Mutating a nanobody against a phosphoesterase

The target is a phosphoesterase, or possibly one domain of it: MKIGIISDSHDNIEAIDRAVELLNKEYVQLTIHLGDIVSPFCFDYFRRLKSDFIGIFGNNDGEVLFLQQKSEGKLFKPPYEIEIEGKDFILMHEPFGINKLANEYDYVLYGHLHRIDIRQTQKGMIINPGELCGCLTKRRTMAILDTAKNTVKLMDV

The starting nanobody, numbered sequentially along its chain: QVQLVETGGGLVQAGGSLRLSCAASGNTISRYILGWYRQAPGKQRELVAAITRKGITFYADSVQGRFTISRDNAKNAVYLQMNSLTPEDTAVYFCNAARLSYGSSLEVEEYWGQGTQVTVSS

In silico complex, binder last:
């Protein structure tokens, strides 16, 4: 299964629009946003995804009511656990106990640090896709996880 | 369907302890992340503690070191041990069970108890 992983988009509409295009071309089945979307109007662009969408709130996501409305209830408070095709995922914005969680979960996904972190573990992977916005590092990135192959493709946006 | 019933709330003096219990029925809790939330008058409901299916615990900063969440899958129950209570812990406490899974589509299950009042007097 191909899963798109993005984080920290921070109202960069140009980066969001390009990411949606790339995710659709890759035929991902699910896109996961790890937080810091910021403006609810970013969903005018995320709704163009052909994949399913879920996300978690980041520390800068203050418009909770409108974000819930615009996402149609697809944003959840971190930390959040999800089972995807028999694989256990834990989703965080701010990282907490990453190494311990990697012993218990197949995939540990986090954001917040605006930093790429892709590591294989005994059970699966730890993934921070970097920042979609490019606002702190000048590099716009996202990740595509293939759960069948246990591989990640890091992509510049 | 899961029904959740909280017990163990009440009035306690500051510095005291309480143990909340949440009994589940209708289905086993073993497949759910379990949590305790609280809501003080005029405030939004906030997470107090959560425990995953694998026993990993998370706590709000305001309760770290004072509160302990636990689960007993055999008894179909979740607990919150509350120590060193302060008046700021006064709230209605809610039990929550949640499961999120993705296969051909997103499946979301979330259940709430009706709540139990905790009042901490100075």

All structures and binding effects described here are computed predictions, not measurements.

Step 1. L100V/S101E changes two neighbours in the binder's CDR3. L100 rests against target F76, Y80 and I82, while S101 only grazes target I82 and E83. Predicted binding is reduced, so the starting design remains the incumbent. V100 loses F76, and E101 puts a negative charge beside E83. Repulsion is a plausible cause, though the two mutations cannot be separated here.

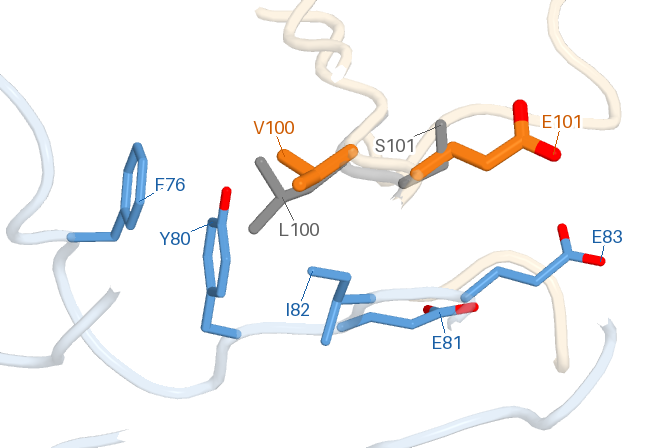
L100V/S101E near target F76, Y80, I82 and E83, with old side chains in gray, new ones in orange and target residues in blue. Only one of the repeated predictions is pictured each time, with dashes for its possible hydrogen bonds; the text follows the consensus of the predictions, so the two can differ.

Step 2. S101T/L106F pairs another change at the lightly engaged S101 with one at CDR3 L106, which lies against target I54 and K74. The pair lowers predicted binding. T101 makes the same faint contacts as serine, F106 keeps I54 but loses K74, and binder K54 no longer nestles against target D88. The rigid ring may fit this site less well than leucine, although threonine could contribute.

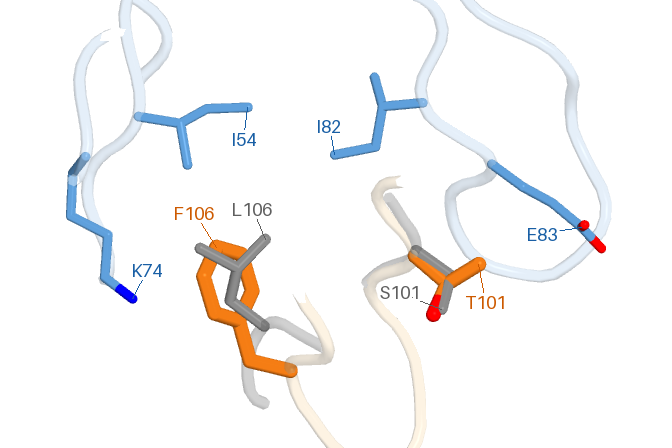
S101T/L106F with target I54, K74, I82 and E83.

Step 3. Y102L removes a CDR3 aromatic that touches target M1, L30, D52 and I84 and hydrogen-bonds to D52 and the Q29 backbone. Predicted binding drops. Leucine keeps the hydrophobic partners and the backbone bonds to target E83 and E85, but loses D52 and Q29. The cost could come from the missing ring, the missing hydroxyl or both.

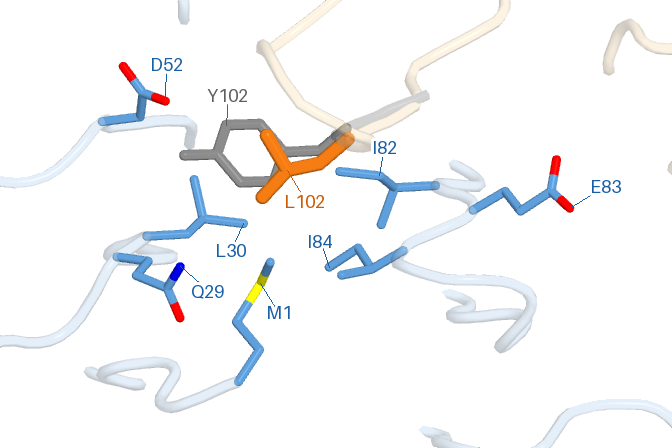
Y102L among target M1, Q29, L30, D52 and I84.

Step 4. S104A takes the hydroxyl off a CDR3 serine that just brushes target D52. Predicted binding is essentially unchanged, and the incumbent stays. Alanine has no lasting target contact, which suggests that the serine contributes little.

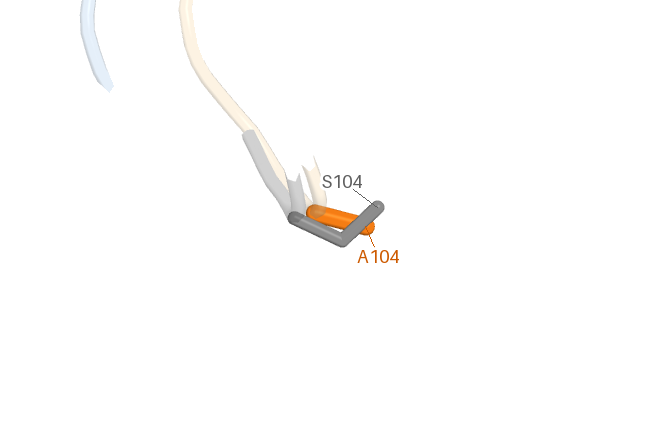
S104A, with no target residue near enough to be drawn.

Step 5. A98V enlarges a CDR3 alanine in marginal contact with target Y80. There is no appreciable change in predicted binding, and the mutation is not kept. Valine finds no steady partner on the target, so its extra carbons apparently add no useful buried surface.

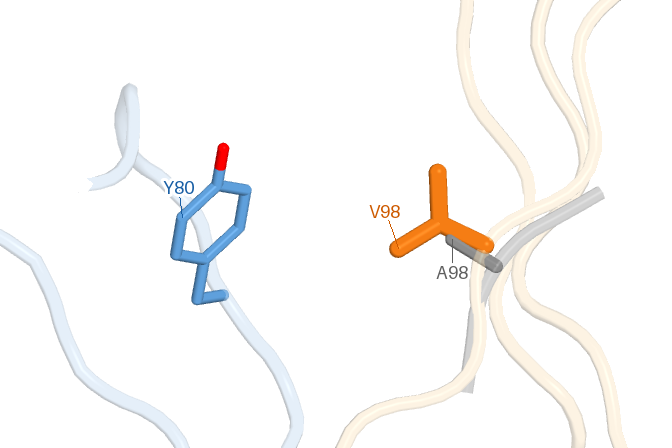
A98V beside target Y80.

Step 6. K54I/A98N alters the same alanine along with a CDR2 lysine that touches target E104 and forms a salt bridge with target D88. The result is weaker predicted binding. I54 meets target L101, E104 and Y105 but cannot make the bridge, and N98 hardly engages Y80. Binder T52 loses its hydrogen bond to Y105, while binder R31 and I56 pick up target E83 and F96, respectively. The lost polar interactions may outweigh these gains, but the effect of K54I is not isolated.

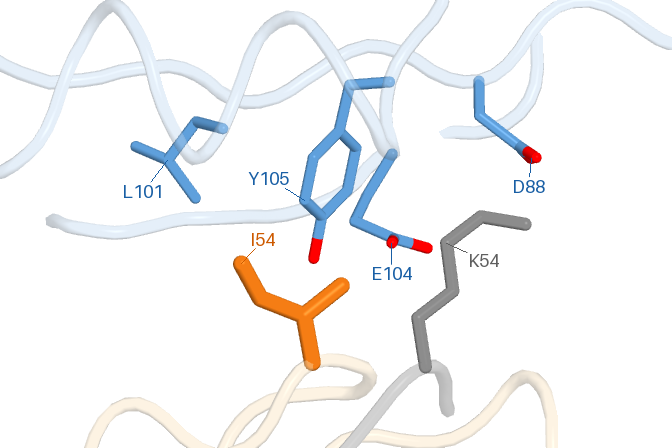
K54I with target D88, L101, E104 and Y105.

Step 7. S101R puts a positive charge where serine skims target I82 and E83. Predicted binding stays about level, so serine remains. Arginine leans against E83 without forming a salt bridge, which may be why the complementary charge brings no benefit.

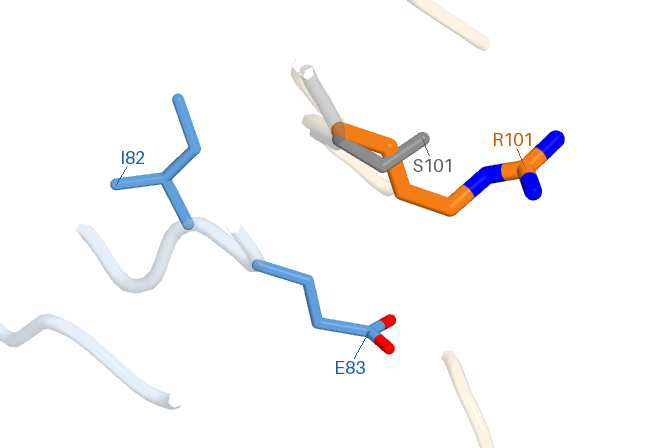
S101R next to target I82 and E83.

Step 8. T52S removes a methyl group from the CDR2 threonine that hydrogen-bonds to target Y105. This reduces predicted binding. Serine still has a hydroxyl, yet it loses the bond and makes only glancing contact with target E81 and Y105. Threonine's methyl probably helps fill the space and hold the side chain against the target.

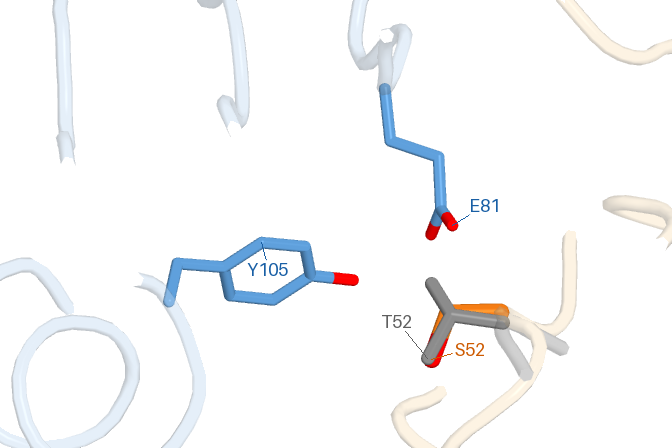
T52S with target E81 and Y105.

Step 9. T52H/Y102F replaces two hydrogen-bonding side chains: T52, bonded to target Y105, and Y102, bonded to target Q29 and D52. Predicted binding is about the same, and neither mutation is adopted. H52 contacts target P79 and E81 and bonds to the P79 backbone. F102 keeps the ring's contacts without the hydroxyl's bonds. Set against step 3, this suggests that the ring matters more than the hydroxyl, although opposing effects of the two mutations could be cancelling.

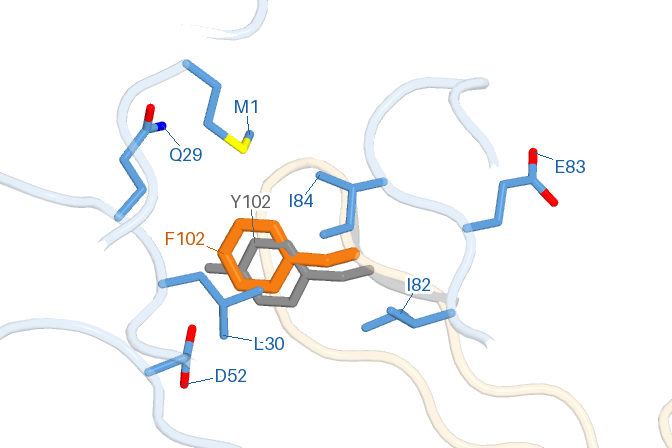
Y102F among target M1, Q29, L30, D52 and I84.

Step 10. L100A cuts back the leucine that touches target F76, Y80 and I82 and shares a backbone hydrogen bond with target E83. Predicted binding is greatly improved, and this design becomes the incumbent. Alanine gives up F76 but keeps the rest. New contacts appear in all three CDRs: binder I33 with target P79, binder F58 with target M92, and binder L106 with target D52. A likely reading is that leucine props the surfaces apart and alanine lets them settle together. The valine in step 1 may still be too bulky, or S101E may mask its benefit.

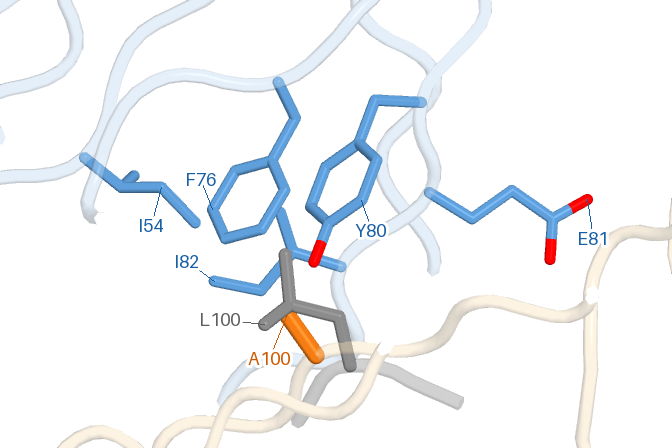
L100A with target F76, Y80, E81 and I82.

Step 11. T52V, made on the L100A design, swaps the hydroxyl that bonds to target Y105 for a methyl. Predicted binding holds steady, and threonine is retained. Valine sits against Y105 with no hydrogen bond. Since serine fares worse in step 8, filling this space seems more important than carrying a hydroxyl.

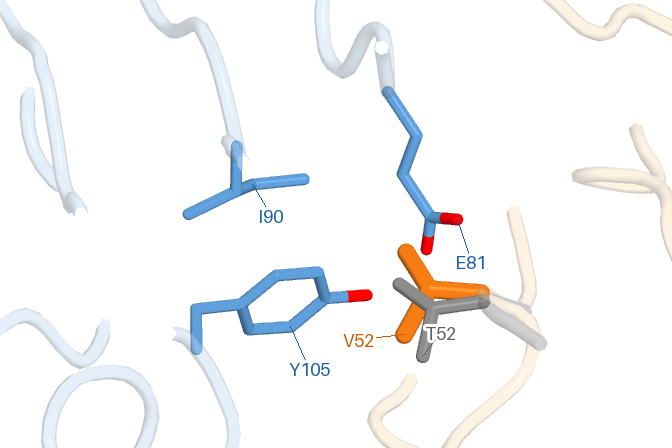
T52V near target E81, I90 and Y105.

Step 12. Y102W enlarges the ring lying among target M1, Q29, L30, D52 and I84. It leaves predicted binding about where it was, and the incumbent stands. Tryptophan keeps those neighbours and a hydrogen bond to D52, though not the one to the Q29 backbone. The site appears to accept different aromatic rings without rewarding extra size.

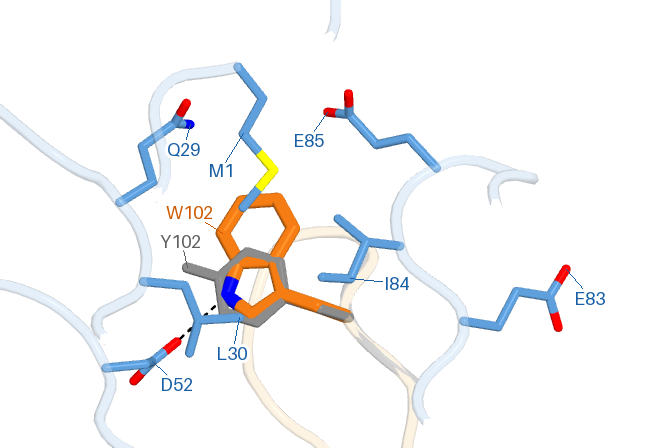
Y102W with target M1, Q29, L30, D52 and I84.

Step 13. Y102F/G103H removes the hydroxyl bonded to target Q29 and D52 and adds a side chain at a CDR3 glycine that scarcely reaches target M1. Predicted binding improves, and both mutations join L100A in the incumbent. F102 preserves the ring's contacts, while H103 hydrogen-bonds to target E83 and lies against target E85. Binder L106 gains target L30 and a backbone bond to D52, and binder V108 reaches target K74, though binder F58 loses target M92. Histidine can donate a hydrogen bond to this acidic patch and is a plausible source of the gain, but it is not tested alone.

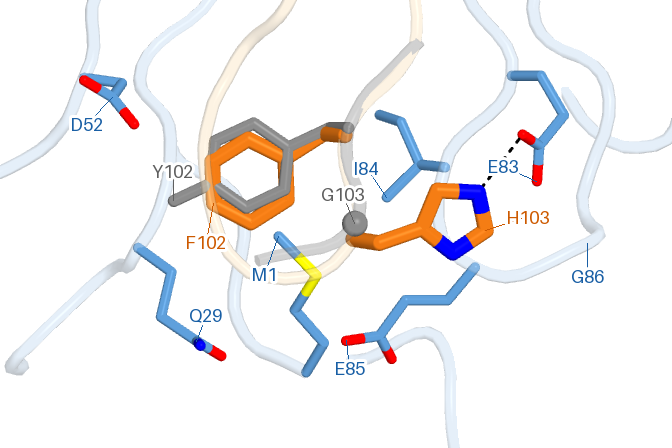
Y102F/G103H with target M1, Q29, D52, E83 and E85.

Step 14. A98L lengthens the alanine that now sits directly against target Y80. Predicted binding falls sharply. Leucine still touches Y80, but the backbone hydrogen bonds from binder R99 to Y80 and from binder A100 to target E81 disappear, as does the contact of binder F58 with target I90. The added bulk probably levers CDR3 off the target strand. Valine may be tolerated in step 5 because it is smaller, or because that design sits less snugly here.

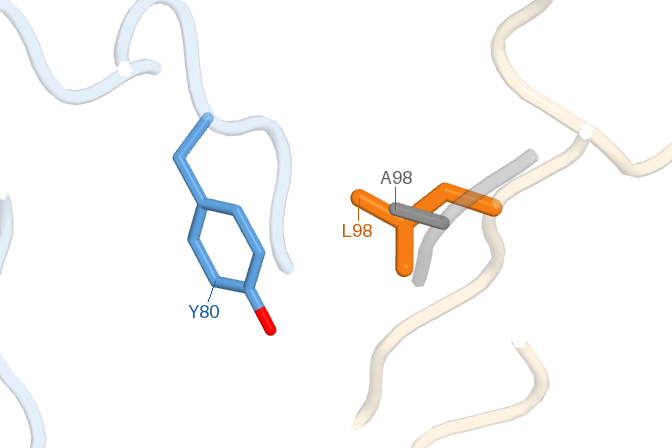
A98L beside target Y80.

Step 15. R53K/V108I makes two conservative swaps. R53 in CDR2 forms salt bridges with target E81 and D88, and V108 in CDR3 touches target K74 and F76. Together they reduce predicted binding. K53 keeps only the D88 bridge, I108 adds target I54, and the backbone bonds to target Y80, E81 and D52 are lost. Arginine's broad charged group may span the two acids better, or isoleucine may crowd CDR3.

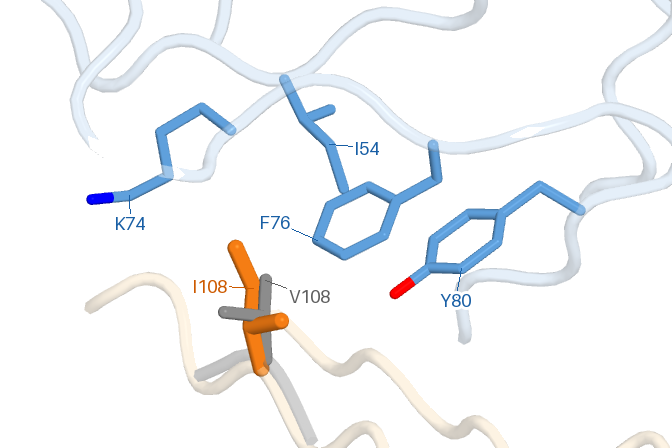
V108I with target I54, K74, F76 and Y80.

Step 16. L106M replaces the branched side chain that contacts target L30, D52, I54 and K74. A large reduction in predicted binding follows. Methionine touches only target I54 and I82, the backbone bonds to target D52, Y80 and E81 are lost, and binder V108 parts from K74. Leucine's compact shape seems to anchor the loop in a way that flexible methionine, and perhaps the phenylalanine of step 2, cannot.

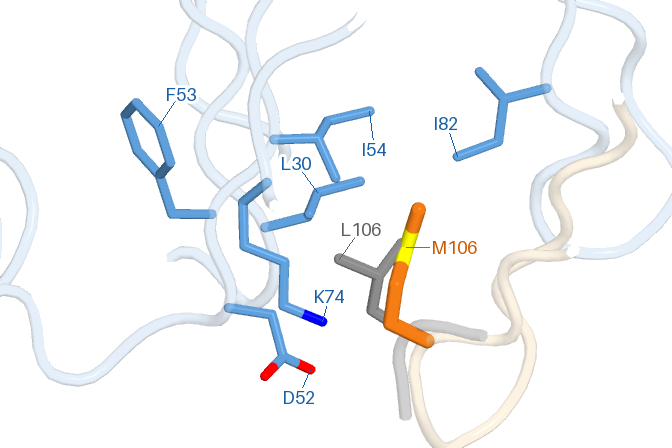
L106M among target L30, D52, I54, K74 and I82.

The best design overall is L100A/Y102F/G103H, with a confidently modelled interface and predicted binding far better than at the start: QVQLVETGGGLVQAGGSLRLSCAASGNTISRYILGWYRQAPGKQRELVAAITRKGITFYADSVQGRFTISRDNAKNAVYLQMNSLTPEDTAVYFCNAARASFHSSLEVEEYWGQGTQVTVSS

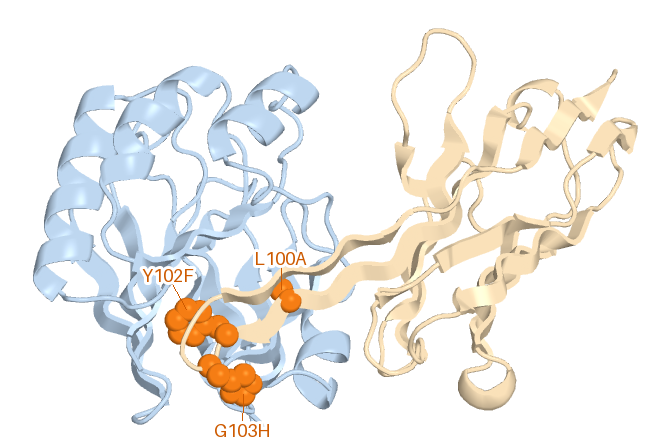
The whole final complex, with the target in pale blue, the binder in pale orange and the L100A/Y102F/G103H side chains as orange spheres.

Against this target, the predictions favor a CDR3 whose backbone hydrogen-bonds along the target from Y80 to E85. On the binder, that goes with alanine at 98 and 100, an aromatic ring at 102, and leucine at 106 against target I54 and K74. Histidine at 103, facing target E83 and E85, is favored in combination with F102. In CDR2, position 52 appears to need more bulk than serine, and R53 and K54 are best retained opposite the acidic target E81 and D88, though that evidence comes from paired mutations.

The predictions disfavor leucine at binder positions 98, 100 and 102, methionine at 106, and probably a negative charge at 101. A side chain that touches more of the target is not necessarily better: here the largest predicted gain comes from shortening one.